Researcher: The target is flavodoxin from Eubacteriales. The site is mostly loops, rich in glycine, serine and backbone polar groups, with a tryptophan and a methionine among them. How does a nanobody satisfy a surface so polar in places and so greasy in others?

Target sequence: MANILIVYFSKSGNTKKLAEMIQAQVGGTMLELNEGKAPAVDLSSYDTIFVGTPNWSATMTAPVKDFLSTNNLSGKTVVPFCTHGMGGLHNVAADITSLCPNSTVTKSFAIKGVEVDSAPPKVKEWLADIKLI

Starting nanobody: QVKLEESGGGLVQAGGSLRLSCAASGRTSSILEMGWFRQTPGKERELVAAIAILRPATHYADSVKGRFTISRDNAKSTVYLQMNSLKPEDTAVYYCAAMVEGDGDLYWGPGTQVTVSS

Predicted structure:
């Protein structure tokens, strides 16, 4: 059984929908971040951590940055996913990678937030490509 | 709320240039990204160019790279699209779009027609 955490921030719900589509494929525990201080989480039972964020002006949101700064993901597989308006990933994957030293960061998934309802086939294809299903 | 108004559209001959402007009003401090889409009748809107408001990042559709340049004037809450070497296939209604704090949700302008004659 994969020991998977799906952590994300969502402001208007599209990133949450994407996280739910991922959970439908891989299972795992959901952790929604809020705009307050990120929780310190015992990561010892997880080997794979999905990190979801909207793209806000070319990078991850502050709640996601705070989570990655508060929690040490060394030795974990980190799987970024992102919603965006129009500019795609920009620096989101690179910025997440820089906050996860000594981890394995996979190919990320990105989709326009307004297209998220059509995401399930693409999510399945992506997860198969990175060998998580 | 955010309101977007495009200007600068019109008729131009192939090989010519045109500059579009999009002025934002309302809660402009919440805008994180602005950009341009275009649409021909019967087709979906397609992204042309996008610019981040708080960081130096741009994105272009492959079909316009090297010909179009997006820029911004944050003091005026305005973005521009400089369109050079125009082709008849660039003919479309051009829509300004803005993303505020959200998960990819967009505000749209009413659109401006660009027509490139052969």
């Amino acid at each position: 059984m994969a020991n998977i955490l799906i952590v994300y921030f969502s402001k208007s719900g599209n990133t949450k929908k994407l996280a739910e589509m991922i959970q439908a494929q891989v299972g795992g525990t959901m952790l929604e971040l809020n705009e307050g201080k990120a929780p310190a989480v015992d990561l010892s039972s997880y080997d794979t951590i999905f990190v979801g964020t909207p793209n806000w002006s070319a990078t991850m949101t502050a709640p996601v940055k705070d989570f990655l700064s508060t929690n040490n993901l060394s030795g974990k597989t980190v799987v970024p996913f992102c919603t965006h308006g129009m500019g795609g990933l920009h620096n989101v994957a690179a910025d997440i990678t820089s906050l996860c030293p000594n981890s394995t960061v996979t190919k990320s998934f990105a989709i326009k937030g307004v297209e998220v309802d059509s995401a399930p086939p693409k999510v399945k294809e992506w997860l198969a490509d990175i060998k998580l299903i | 709320q955010v309101k977007l108004e495009e200007s600068g559209g019109g008729l131009v001959q192939a090989g010519g240039s045109l500059r579009l402007s999009c002025a934002a009003s309302g809660r402009t401090s919440s805008i994180l990204e602005m950009g341009w889409f275009r649409q021909t009748p019967g087709k979906e809107r397609e992204l042309v160019a996008a610019i981040a408001i708080l960081r130096p990042a741009t994105h272009y559709a492959d079909s316009v790279k090297g010909r179009f340049t997006i820029s911004r004037d944050n003091a005026k809450s305005t973005v521009y699209l400089q369109m050079n070497s125009l082709k008849p296939e660039d003919t479309a209604v051009y829509y300004c779009a803005a993303m505020v704090e959200g998960d990819g949700d967009l505000y749209w302008g009413p659109g401006t027609q660009v027509t490139v004659s052969s």

Modeller: Every structure and binding effect we discuss comes from computation, not measurement. Target residues are labelled as such; all others are the binder's. Each mutant is made from, and compared with, the best design so far, called the reference.

Researcher: Take I53->R + D103->T. In CDR2, I53's backbone hydrogen-bonds to target S57. In CDR3, D103 hydrogen-bonds to the side chains of target S10 and T15 and the target backbone from K11 to T15. Claim: this mutant binds better. Agree or disagree?

Modeller: Disagree; it is predicted to bind far worse, with no reliable pose. I suspect that target loop needs the carboxylate, but the mutations cannot be separated.

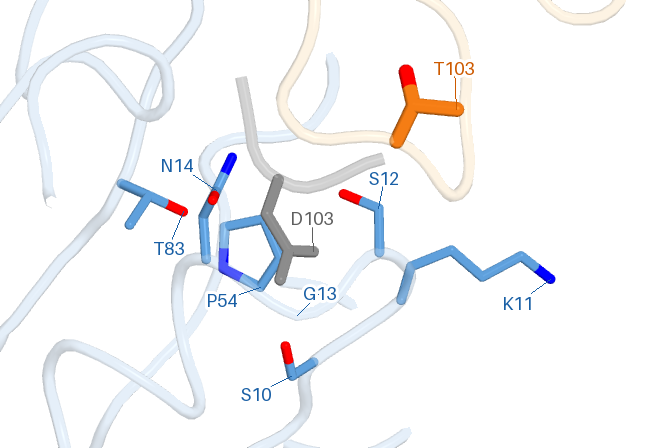
D103->T laid onto the reference pose near target S10 to N14, with the old side chain gray, the new one orange and target residues blue. Each close-up shows one of several predicted models, with close polar atoms joined by dashes; the text follows the consensus of the predictions, so the two can differ.

Researcher: M99 in CDR3 rests against target W56 and G85. Is M99->R an upgrade?

Modeller: No, a predicted downgrade. Arginine trades that packing for a hydrogen bond to the backbone of target N55, and I53 loses its bond to target S57. Its length or charge probably fits poorly here.

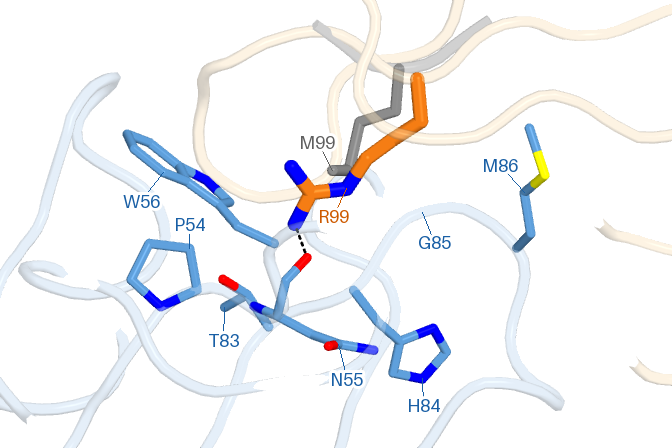
M99->R among target N55, W56, G85 and M86.

Researcher: R55 in CDR2 lies against target A58 and T59 and forms a salt bridge with target D95, while D103 holds the target's S10 to T15 loop. Characterise the effect of R55->Y + D103->E.

Modeller: Unfavourable: computed binding suffers greatly, and no dependable pose emerges. Glutamate may be too long for the loop, though losing the salt bridge could also be responsible.

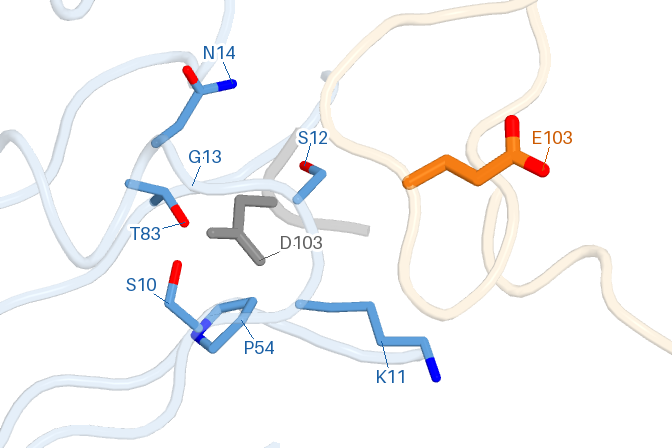
D103->E laid onto the reference pose near target S10 to N14.

Researcher: E33 in CDR1 contacts target M86 and hydrogen-bonds to the backbone of target G87. Does E33->I render the binder less effective?

Modeller: Yes, less effective in the prediction. Isoleucine touches target S57, M86 and L89, but its side chain cannot hydrogen-bond. Extra packing seems a poor substitute for the polar contact.

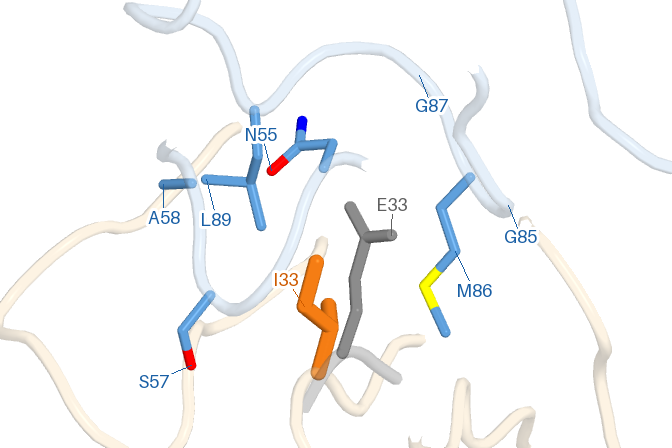
E33->I near target S57, M86, G87 and L89.

Researcher: G102 in CDR3 bonds through its backbone to target W56. Claim: G102->Q binds better than the reference. Agree?

Modeller: Disagree; it is modelled as about equal, so the reference stays. The backbone bond persists, and new packing against target S12 apparently adds little.

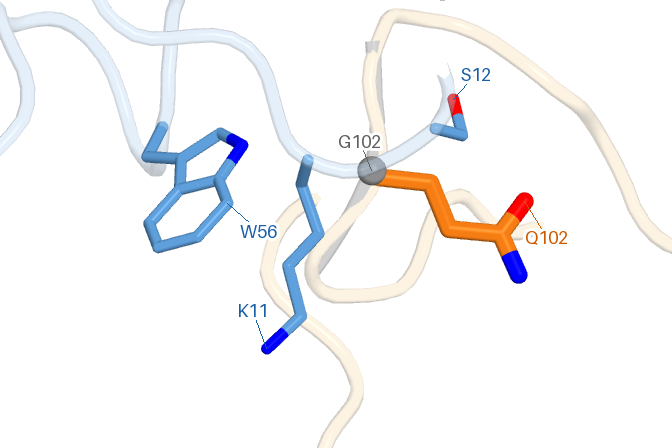
G102->Q beside target K11, S12 and W56.

Researcher: E33 meets target M86 and G87, and M99 meets target W56 and G85. Is E33->D + M99->Q an upgrade?

Modeller: Yes, a predicted upgrade, and the new reference. D33 hydrogen-bonds to the backbone of target S57 and touches target M86 and L89. Q99 bonds to the backbone of target N55 and G85. Modest polar side chains seem to suit these backbone groups, though neither mutation can be credited alone.

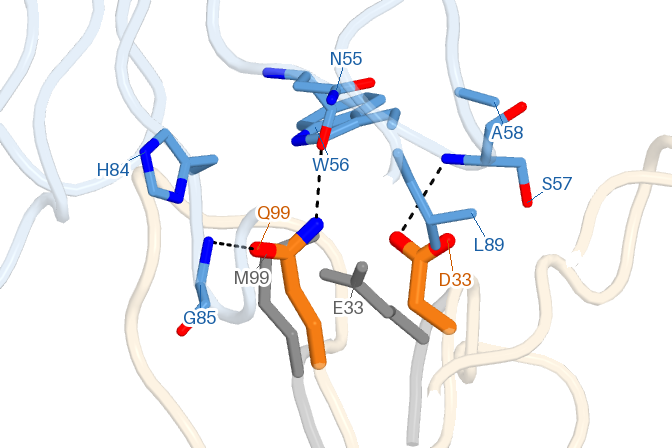
E33->D + M99->Q near target N55, S57, G85 and L89.

Researcher: A97, at the base of CDR3, only grazes target M86. Characterise the effect of A97->W.

Modeller: Unfavourable: predicted binding falls sharply. Tryptophan presses against target M86, but D33 and A50 lose their contact with that methionine. The ring probably crowds an existing fit.

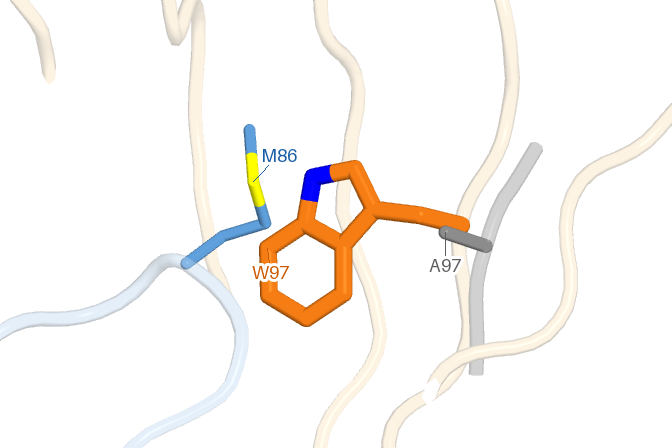
A97->W beside target M86.

Researcher: G35 in CDR1 also just brushes target M86. Does G35->S make the binder less effective?

Modeller: Yes, far less, by prediction. With no trustworthy pose, I can only infer that even a small side chain intrudes on the methionine's space or disturbs the binder's local shape.

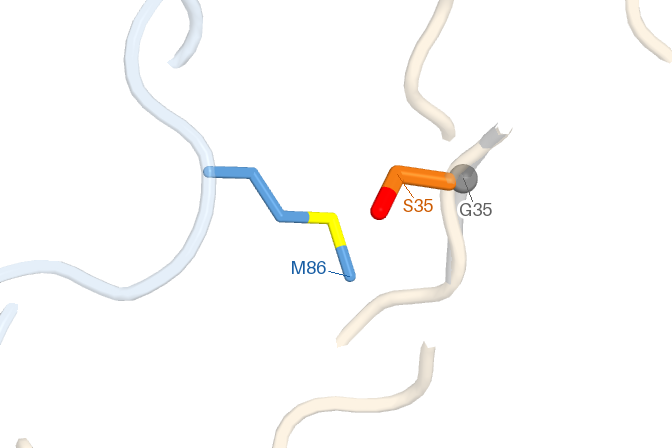
G35->S laid onto the reference pose beside target M86.

Researcher: D103 sits in the target's S10 to T15 loop, and nearby D105 hydrogen-bonds to target S12. Claim: D103->H + D105->H is a better binder. Agree or disagree?

Modeller: Disagree; expected binding is much worse. H103 scarcely reaches target S12, H105 only skims target V114, and G102 loses its bond to target W56. The loop's backbone amides and hydroxyls look arranged for an anion, which histidine does not supply.

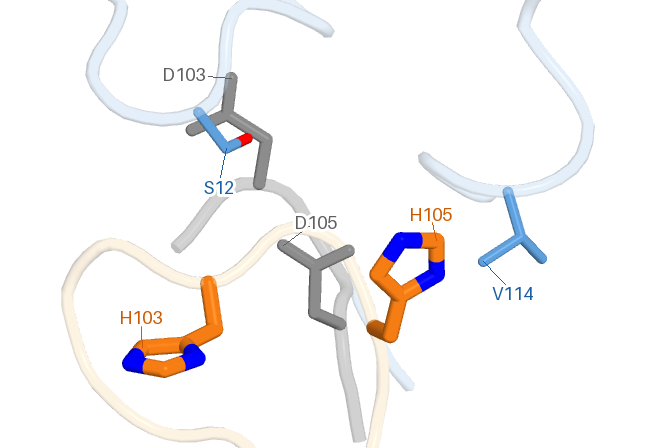
D103->H + D105->H near target S12 and V114, with the old binder laid onto the new pose.

Researcher: I53 has its backbone bond to target S57, and G104 in CDR3 lightly touches target H84, G85, G113 and V114. Is I53->D + G104->F an upgrade?

Modeller: No, a large computed downgrade, without a credible pose. There may be no room for a ring at 104, although the new charge at 53 could contribute.

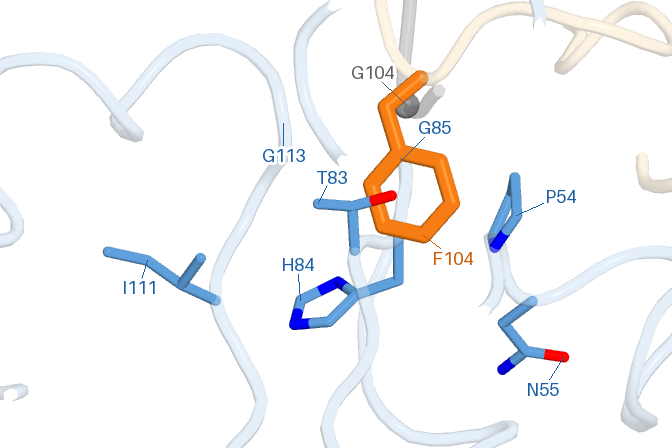
G104->F laid onto the reference pose near target H84, G85 and G113.

Researcher: Characterise the effect of G102->N, at the glycine whose backbone bonds to target W56.

Modeller: Favourable: predicted binding improves, and this becomes the reference. N102 keeps that bond and adds none. E101 is no longer close to the like-charged target E35, but loses its packing and salt bridge with target K11. The contacts don't clearly explain why asparagine helps when glutamine does not.

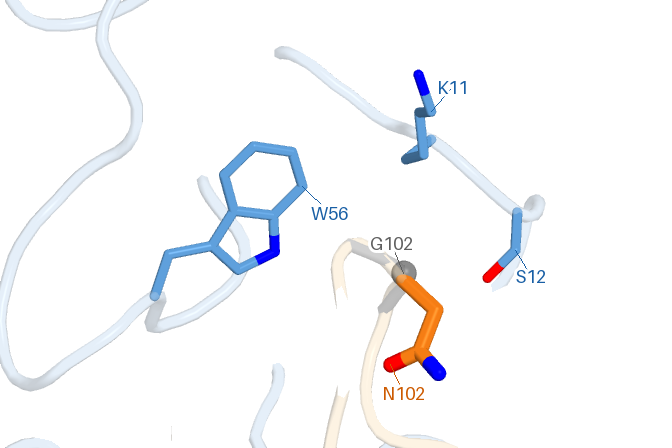
G102->N beside target K11, S12 and W56.

Researcher: N102 bonds to target W56, and L106 in CDR3 leans on target G85. Does N102->H + L106->Y render the binder less effective?

Modeller: Yes, it is predicted to be much less effective, and its placement is uncertain. Either ring might crowd CDR3 against the target.

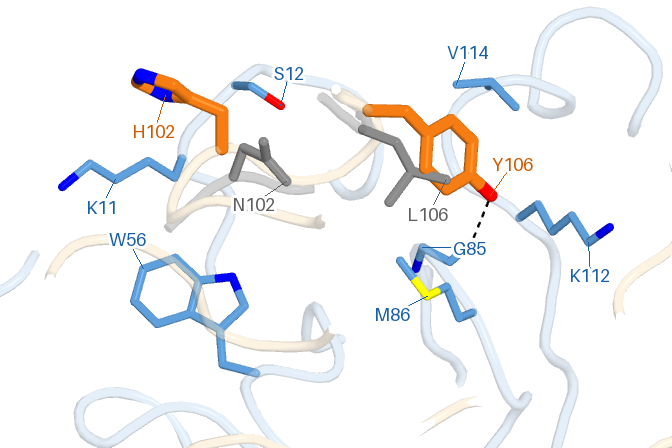
N102->H + L106->Y with target S12, W56, G85 and V114.

Researcher: A97 still has only a glancing contact with target M86. Claim: A97->Y binds better. Agree?

Modeller: Disagree; modelled binding is far worse. Tyrosine contacts target M86 while A50 loses it, as happens with tryptophan. This again suggests too much bulk.

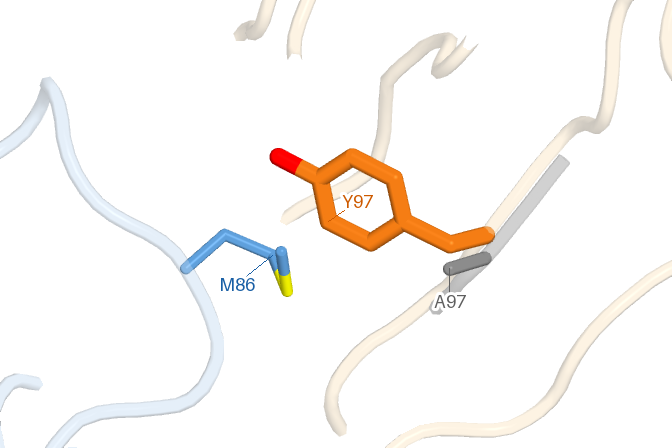
A97->Y beside target M86.

Researcher: In the current reference, D105 is only marginally in contact with target S12, N14 and V114. Is D105->E an upgrade?

Modeller: Yes, a predicted upgrade, and it joins the reference. E105 hydrogen-bonds to target S12 and N14 and rests on target V114, while A57 gains contact with target H90. The extra methylene probably brings the same charge within better reach.

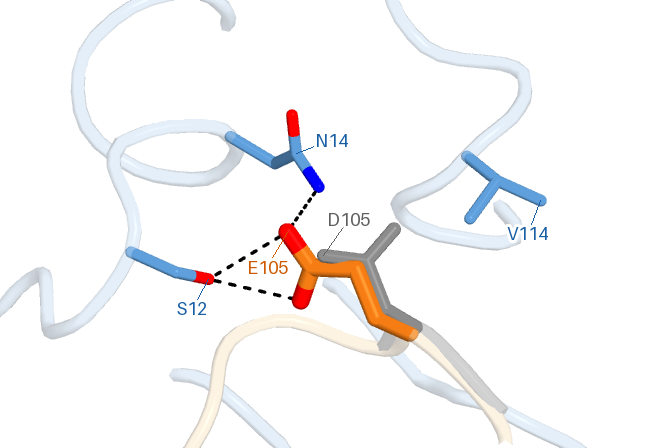
D105->E near target S12, N14 and V114.

Researcher: L54 in CDR2 touches target S57 and bonds to it through the backbone, and L106 lies against target G85. Characterise the effect of L54->I + L106->T.

Modeller: Unfavourable: computed binding suffers badly. I54 keeps the same contacts, T106 bonds to the backbone of target G85, and G104 gains backbone bonds to target G113 and V114. Yet L47, R55 and A57 lose their packing against target M86, T59 and H90, respectively. The binder may shift at the expense of its wider fit, and either mutation could cause that.

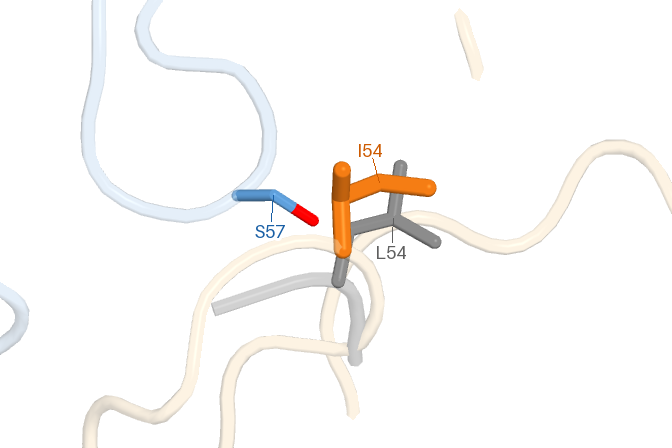
L54->I beside target S57.

Researcher: Which design is best overall?

Modeller: The one carrying E33->D + M99->Q + G102->N + D105->E. It is predicted to bind far better than the start, with a confidently modelled interface.

Final sequence: QVKLEESGGGLVQAGGSLRLSCAASGRTSSILDMGWFRQTPGKERELVAAIAILRPATHYADSVKGRFTISRDNAKSTVYLQMNSLKPEDTAVYYCAAQVENDGELYWGPGTQVTVSS

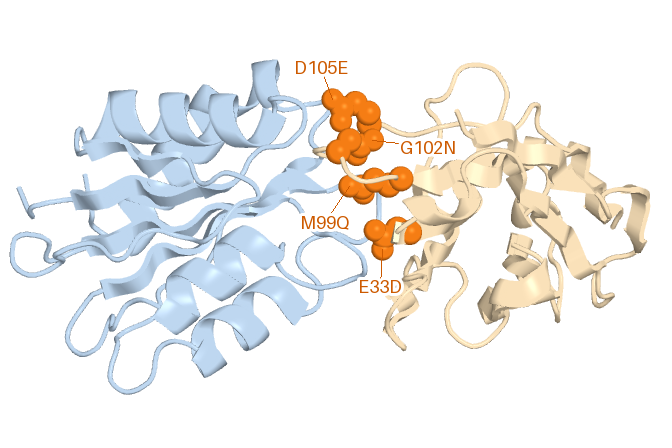
The final complex, with the target pale blue, the binder pale orange and the side chains that differ from the start as orange spheres.

Researcher: What does this target want from a binder?

Modeller: The predictions favour carboxylates at the target's S10 to T15 loop: a short aspartate at 103 within it, and a longer glutamate at 105 reaching target S12 and N14. Every mutant replacing D103 fares far worse, though each carries another mutation too.

They also favour D33 and Q99 together for bonding to target backbone, and asparagine at 102 beside target W56. L32 and the backbone at 53 and 54 hold target S57, while F37, L47 and A50 give target M86 a hydrophobic seat.

Around that seat, keep G35 and A97 small. Avoid isoleucine at 33 and arginine at 99. Keeping G104 and L106 also looks prudent, although that evidence comes only from paired mutations.